The starting design was an antibody Fv modelled against ParE, the toxin of a Flavobacterium parDE toxin-antitoxin system. Its heavy chain sat mainly on the target's strands, and its light chain lay along the helices.

Target sequence: MGRLKVIWTNKSKEQLKIIHNHYKVVSPQGAKNIKDAILKAGRELVFTEQYQQDEIELECRRIIVSHYKLIYTVEEDTIWILRIFDCRKDPKSQVTEK

Starting Fv: VH: EVKLEESGGGLVQAGGSMKLSCVASGFTFRYTVMNWVRQSPEKGLEWVAEIESYRIYNATHYAESVKGRFSISRDDSRSTVYLQMNNLRAEDTGIYYCTRVSFRIPGAMAYWGQGTSVTVSS VL: DIVLTQSPASLAVSPGQRATISCRPSESDDYDDLIDQNWFQQKPGQPPKLLIYAASKLASGVPARFTGSGSGTDFSLNIHPMEEDDIAMYFCQQNHAGSTTFGGGTKLEIK

Predicted starting complex, target first:
Amino acid sequence: MGRLKVIWTNKSKEQLKIIHNHYKVVSPQGAKNIKDAILKAGRELVFTEQYQQDEIELECRRIIVSHYKLIYTVEEDTIWILRIFDCRKDPKSQVTEK
Amino acid sequence: EVKLEESGGGLVQAGGSMKLSCVASGFTFRYTVMNWVRQSPEKGLEWVAEIESYRIYNATHYAESVKGRFSISRDDSRSTVYLQMNNLRAEDTGIYYCTRVSFRIPGAMAYWGQGTSVTVSS
Amino acid sequence: DIVLTQSPASLAVSPGQRATISCRPSESDDYDDLIDQNWFQQKPGQPPKLLIYAASKLASGVPARFTGSGSGTDFSLNIHPMEEDDIAMYFCQQNHAGSTTFGGGTKLEIK
């Protein structure tokens, strides 16, 4: 039973840190909770079709965690978590935000 | 086997420009993360720039010391990554390595070229 | 930005003994599951070679006498037993948000 290896891109790691640091100012426990939930979603991601196709980037799939979505894809037995997007933002910003 | 071959280095006067190239083979280039890392006796190893794959819209990141002066780019059809260096300074002198992050070792620069030498004279 | 403080800058170790190199990032990191700290070996006239990734995992073809450990702001590379082939510069490296940094290096020599 082979689990696919999961890679977090530098962009996705950067976005997680931004989210966590934002919450730390408002609620240290909330910050820990959201960080742990996002990391747990990545650890539990083992198969390509485990979650739904993304509504905006149709070649990708996404995991919903709170009001965020983790955008992922698979290449050569490896799952890449590409980006974390705040679902409360304008959907256009998902593909234009750097 | 994975091979990375840098070129384009040499001697240049301060304020000048230079473009480095790195030709890659032995892997599927368009899905890879590529970096430039430089080395000098004074500063040791110093990361310079990163360019991500097409799936992250060729996102780029730069060391603070080169922002606004250097530009990393890629041509996936030629399996080549470039570093355009403008307004060069003496502290940019060093050996410039092209590196590739491994598919199997996340976040690790597992493959390095032999480097190309850049000397910036005052 | 992030600074990796590597110590010592130079180390001489007798063959068969233990060499220990420290790497201390300037910021603490709450991201234990995303350990993105690596070690490189560089011999004269060669590019760096990956030894350890994800703080503690051996790269392909690297002997088991190399051991990486640590988390947060305290990482170490241990070489035991020390061999003449291990004479080299050693660098730690870490990825952070928007940046990638290397430590200043440690020159390892035979005593």

All structures and binding outcomes here came from computer prediction, not experiment. Binder residues carry H: or L: and are numbered sequentially along each chain; unprefixed residues are the target's.

CDR-H2 covered Thr9 and Leu82, while CDR-H3 reached Ile7 and Trp80. In CDR-L1, L:Tyr31 and L:Leu34 supplied nonpolar contact, and aspartates paired with Lys13, Lys17 and Arg43. Each design was compared with the parent sequence, meaning the best one up to that point.

The first design combined H:E52Q with L:L34D, and predicted binding was essentially unchanged. H:Gln52 only grazed Thr9, Asn10 and Lys11, as the glutamate had. L:Asp34 gave up the leucine's contact with Trp8 and Leu39, but framework residue H:His61 gained a hydrogen bond to Glu14, so gains may have offset losses. Neither mutation was kept.

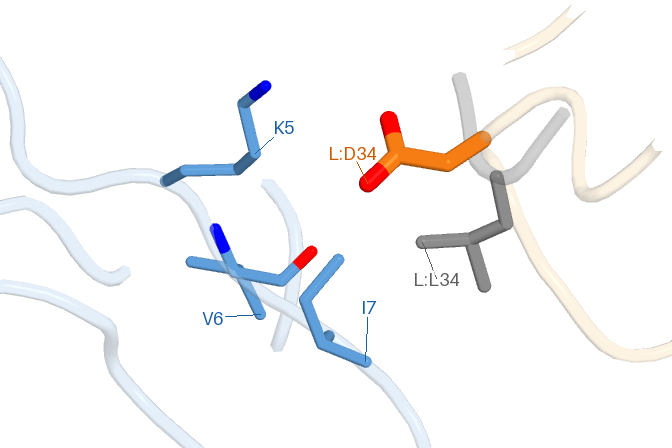
L:L34D near Lys5, Val6 and Ile7, with the old binder overlaid on the new pose, the old side chain gray, the new one orange and target residues blue. In every panel, a dashed line is a polar contact in that particular model; a bond that most other predictions lack is treated as absent in the text.

H:Y31M with L:A97V was predicted to strengthen binding. In CDR-H1, methionine lay against Glu75 just as tyrosine had. In CDR-L3, valine traded alanine's contact with Glu14 for Lys13 and Lys17, whose long hydrocarbon stems can suit a small hydrophobic group. H:Glu52 and L:Leu34 also gained hydrogen bonds, although L:Asp36 lost its salt bridge to Lys13. The mutations' contributions could not be separated, and both entered the parent sequence.

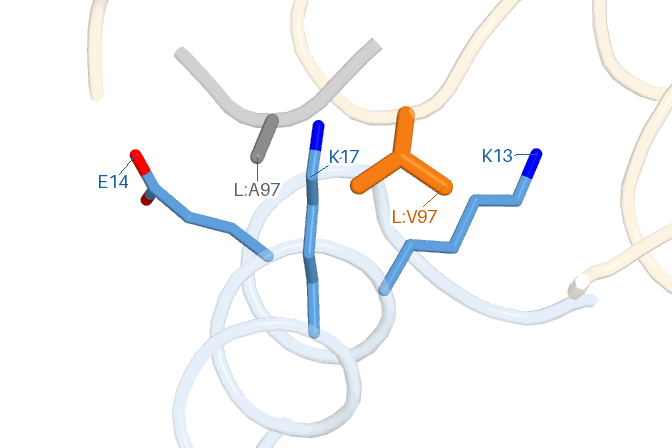
L:A97V with Lys13, Glu14 and Lys17.

Pairing H:M31H with L:L34D was predicted to be strongly deleterious. No reliable pose emerged, so only the old contacts offered clues: H:Met31 had touched Glu75, and L:Leu34 had nestled among Trp8, Lys13 and Leu39. A carboxylate seemed ill suited to that largely greasy patch, yet the first design had tolerated it, so the histidine or the changed background may have mattered.

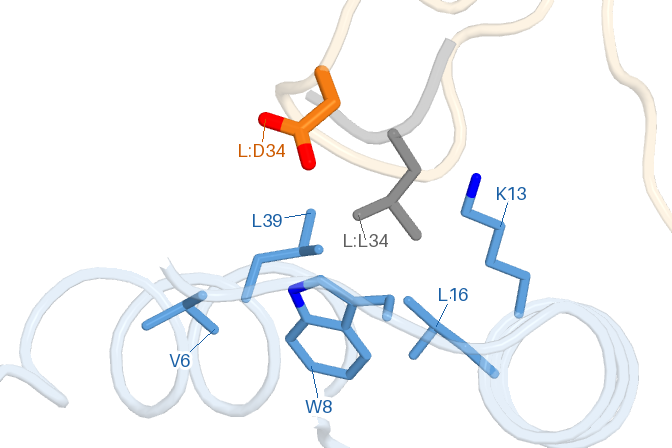
L:L34D with Val6, Trp8, Lys13, Leu16 and Leu39.

H:I56A plus L:L34F came out behind in the prediction, with the binder's placement uncertain. Alanine would offer less surface to Thr9 and Leu82 than isoleucine had in CDR-H2, while phenylalanine might crowd the space by Trp8 and Leu39. Either could have been responsible, and both were dropped.

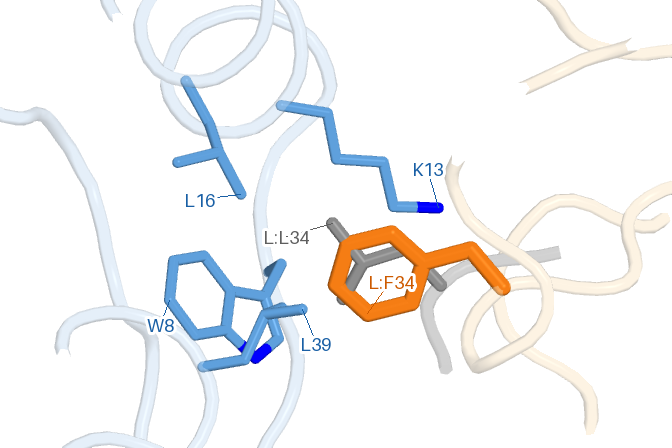
L:L34F with Trp8, Lys13, Leu16 and Leu39.

With L:D30E and L:D33E, the modelled interface improved. L:Glu30 preserved the salt bridge to Lys24 and the backbone hydrogen bond to Lys35. L:Glu33 kept its salt bridge to Arg43 and now also rested against that residue. An extra methylene plausibly let these CDR-L1 acids meet the basic helical surface more comfortably. Both were carried forward.

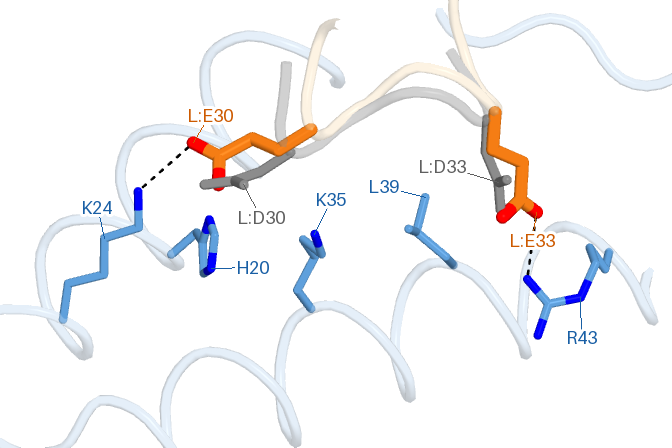
L:D30E and L:D33E with His20, Lys24, Lys35, Leu39 and Arg43.

L:N95Y alone was predicted to weaken binding sharply. The asparagine had only brushed Lys13, and the tyrosine variant had no dependable pose. The contacts did not explain so large an effect, though a bulky ring may have disturbed CDR-L3. The asparagine stayed.

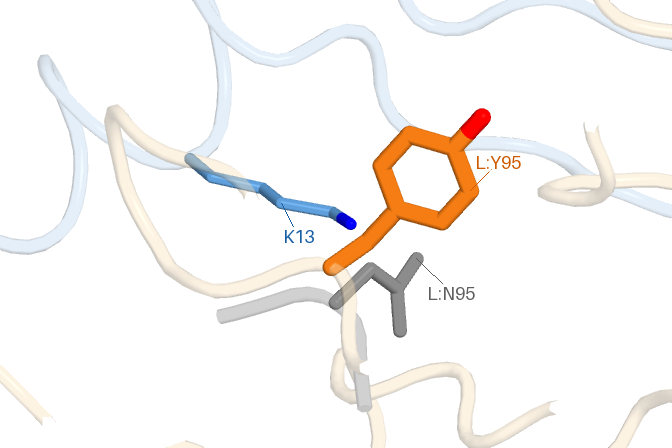
L:N95Y beside Lys13.

For L:Y31T with L:L34V, predicted binding was greatly reduced. The model could not settle on a placement. L:Tyr31 had spanned Leu16, Lys17, His20 and Lys35 and hydrogen-bonded to His20, while L:Leu34 had reached Trp8 and Leu39. Shortening both probably removed much of CDR-L1's grip, and the parent sequence stood.

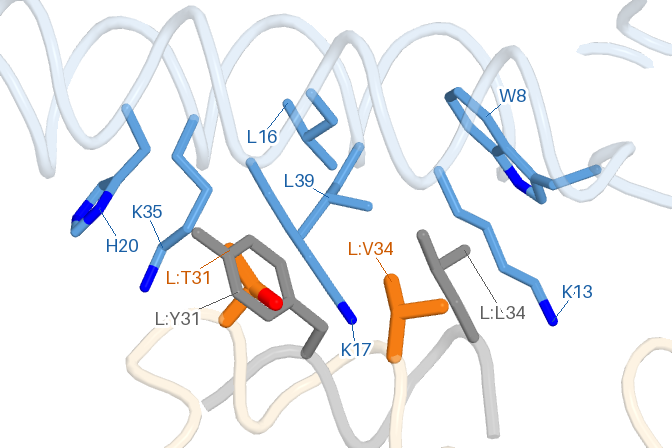
L:Y31T and L:L34V with Trp8, Lys13, Leu16, Lys17, His20, Lys35 and Leu39.

H:Y57D together with L:G98L was predicted to be deleterious. The CDR-H2 tyrosine had hydrogen-bonded to Glu57 and touched Val95, whereas aspartate merely skimmed Lys98. In CDR-L3, leucine reached Glu14 but lost glycine's backbone hydrogen bond to Asn10. The new contacts apparently did not repay the old ones, so neither mutation was retained.

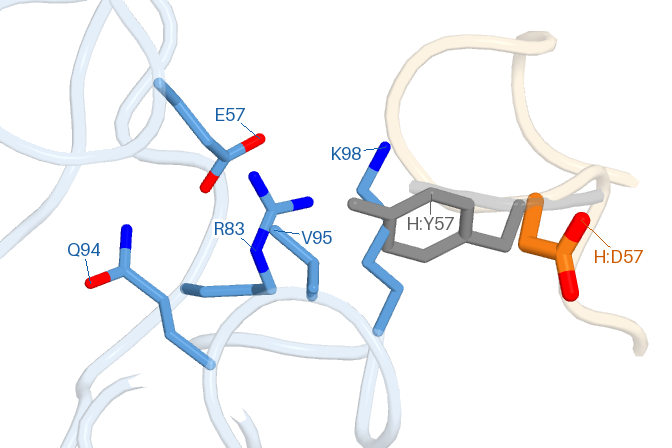
H:Y57D with Glu57, Arg83, Gln94, Val95 and Lys98.

The modelled interface deteriorated with H:E52G and H:R55N. Glycine lost the glutamate's hydrogen bonds to the backbone of Asn10 and Lys11. Asparagine retained the Leu82 contact and the backbone bond to Arg83, but could not replace arginine's salt bridge to Glu75. Losing these polar anchors in CDR-H2 was the likely cost, and the design was set aside.

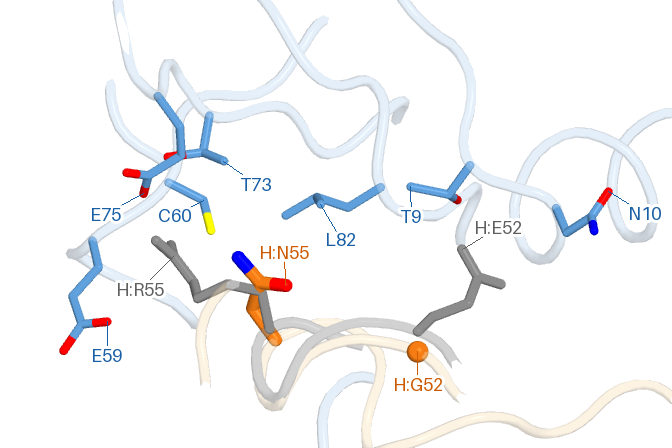
H:R55N and H:E52G with Thr9, Asn10, Glu59, Cys60, Thr73, Glu75 and Leu82.

L:L34E with L:V97T fell far behind in the prediction and yielded no trustworthy pose. Both mutations added polarity where hydrocarbon had met the target: leucine at Trp8 and Leu39, valine along Lys13, Glu14 and Lys17. Burying polar groups may have been costly, though neither was tested alone. The parent sequence was retained.

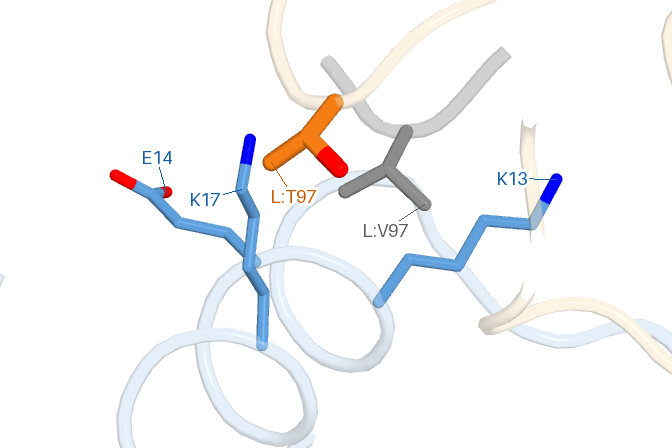
L:V97T with Lys13, Glu14 and Lys17.

H:F103T and L:Y31D together were predicted to weaken binding severely. In CDR-H3, threonine still touched Trp80 but lost phenylalanine's Glu76 contact and backbone hydrogen bond to Thr78. L:Asp31 abandoned the tyrosine's whole helical site and only grazed Leu39, suggesting that an acid could not substitute for a broad ring even near lysines. Both aromatics stayed.

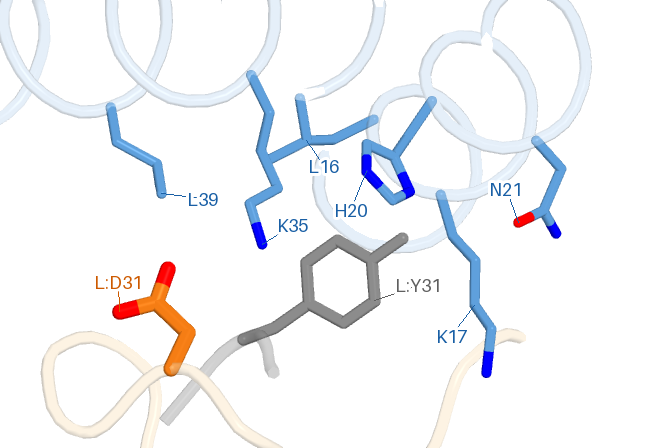
L:Y31D with Leu16, Lys17, His20, Asn21, Lys35 and Leu39.

H:I56V alone was predicted to be beneficial. Valine kept Thr9 and Leu82 and exchanged Arg83 for Lys11. Elsewhere, H:Arg104 gained a backbone hydrogen bond to Lys5, while H:Tyr57 lost its bond to Glu57. These swaps gave no clear explanation, but a slightly smaller branched residue may have seated CDR-H2 better. This became the parent sequence.

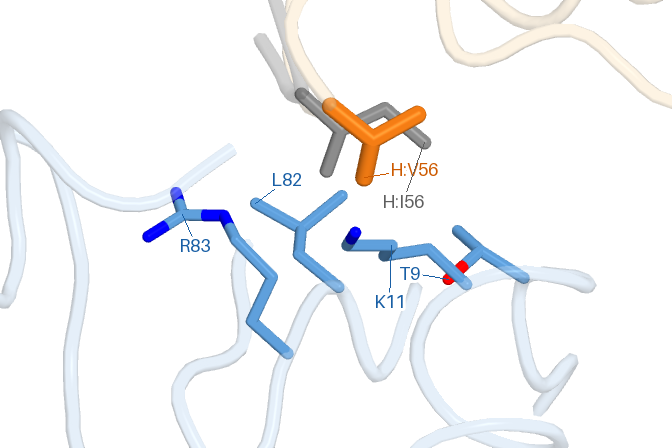
H:I56V with Thr9, Lys11, Leu82 and Arg83.

Predicted binding was much reduced by H:E50K with H:V56M. The charge reversal removed a hydrogen bond to Asn10, and methionine kept Lys11 and Leu82 but lost Thr9. H:Glu52 also lost its hold on Asn10 and Lys11. Disruption around Asn10 probably outweighed the polar contacts recovered with Glu57 and Lys13, and both mutations were discarded.

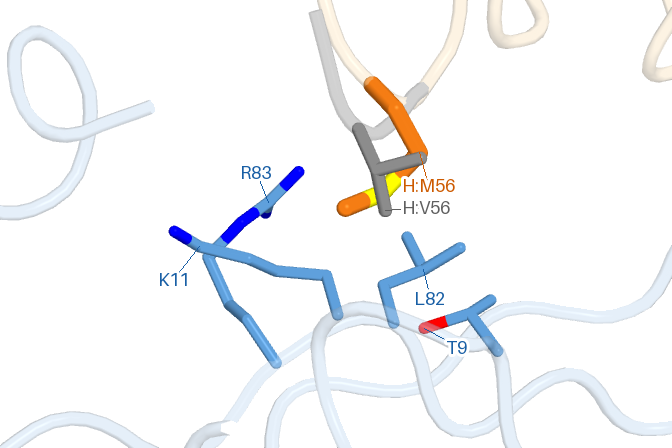
H:V56M with Thr9, Lys11, Leu82 and Arg83.

H:E52W plus H:Y57K came out far behind in the prediction. Tryptophan leaned on Thr9 and Trp80 but forfeited the hydrogen bonds to the Asn10 and Lys11 backbone. Lysine lost the tyrosine's contacts with Arg83 and Lys98, possibly repelled by their like charge, and scarcely reached Val95. Neither was adopted.

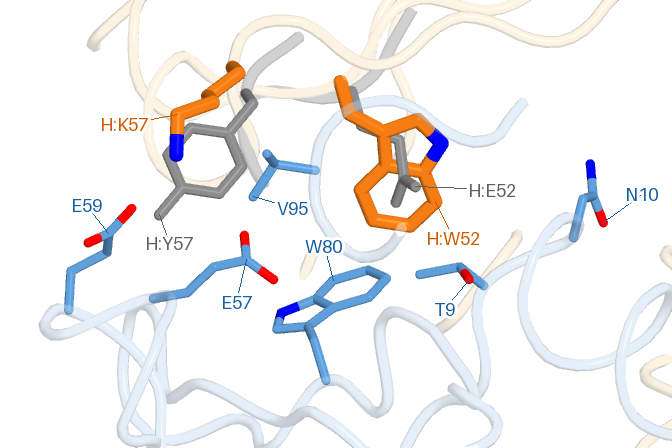
H:E52W and H:Y57K near Thr9, Asn10, Glu57, Glu59, Trp80 and Val95, with the old binder overlaid on the new pose.

L:H96G with L:T100Y was predicted to strengthen binding. The histidine had only skimmed Asn10, and the threonine had made no consistent contact. Now L:Gly96 formed a backbone hydrogen bond to Lys13, and L:Tyr100 hydrogen-bonded to Asn10. Glycine's flexibility and tyrosine's reach may together have fitted CDR-L3 to this helix. H:Tyr57 also regained Glu57, while the Lys5 bond disappeared. Both mutations were kept.

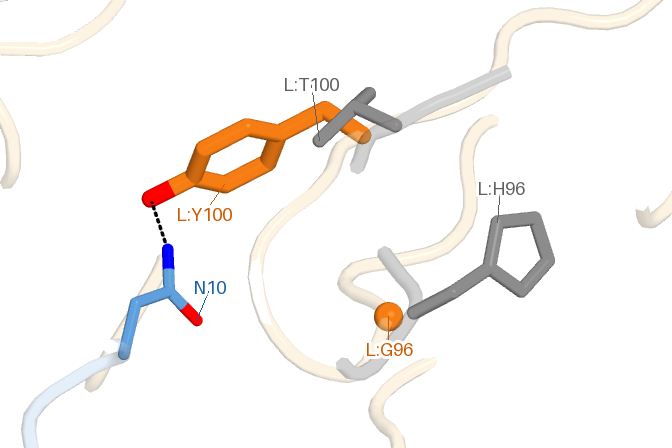
L:H96G and L:T100Y beside Asn10.

That design was the best overall, with a confidently modelled interface and predicted binding far better than the start. It carried H:Y31M, H:I56V, L:D30E, L:D33E, L:H96G, L:A97V and L:T100Y.

Final Fv: VH: EVKLEESGGGLVQAGGSMKLSCVASGFTFRMTVMNWVRQSPEKGLEWVAEIESYRVYNATHYAESVKGRFSISRDDSRSTVYLQMNNLRAEDTGIYYCTRVSFRIPGAMAYWGQGTSVTVSS VL: DIVLTQSPASLAVSPGQRATISCRPSESDEYDELIDQNWFQQKPGQPPKLLIYAASKLASGVPARFTGSGSGTDFSLNIHPMEEDDIAMYFCQQNGVGSYTFGGGTKLEIK

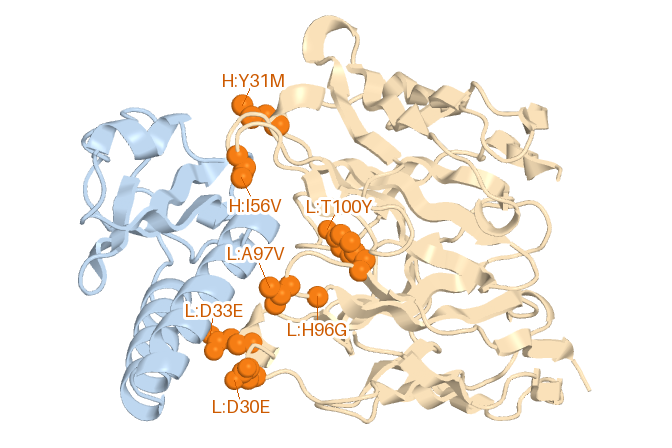
The final complex, with the target pale blue, the binder pale orange and side chains differing from the start as orange spheres.

For this target, the predictions favored hydrogen bonding around Asn10 and Lys13, supplied by H:Glu50, H:Glu52, L:Tyr100 and the backbones of L:Gly96 and L:Gly98. On the helical side, they favored an aromatic at L:31, leucine at L:34, valine at L:97, and glutamates at L:30 and L:33 facing Lys24 and Arg43. On the strand side, they favored a compact branched residue at H:56, arginine at H:55 and methionine at H:31 near Glu75, and aromatics at H:57 and H:103.

The predictions argued against bulk at L:95, shrinking the interface aromatics, adding polarity at the hydrophobic contacts, and disrupting the network around Asn10. Only L:N95Y and H:I56V were tested singly, so the other preferences remained inferences from paired mutations.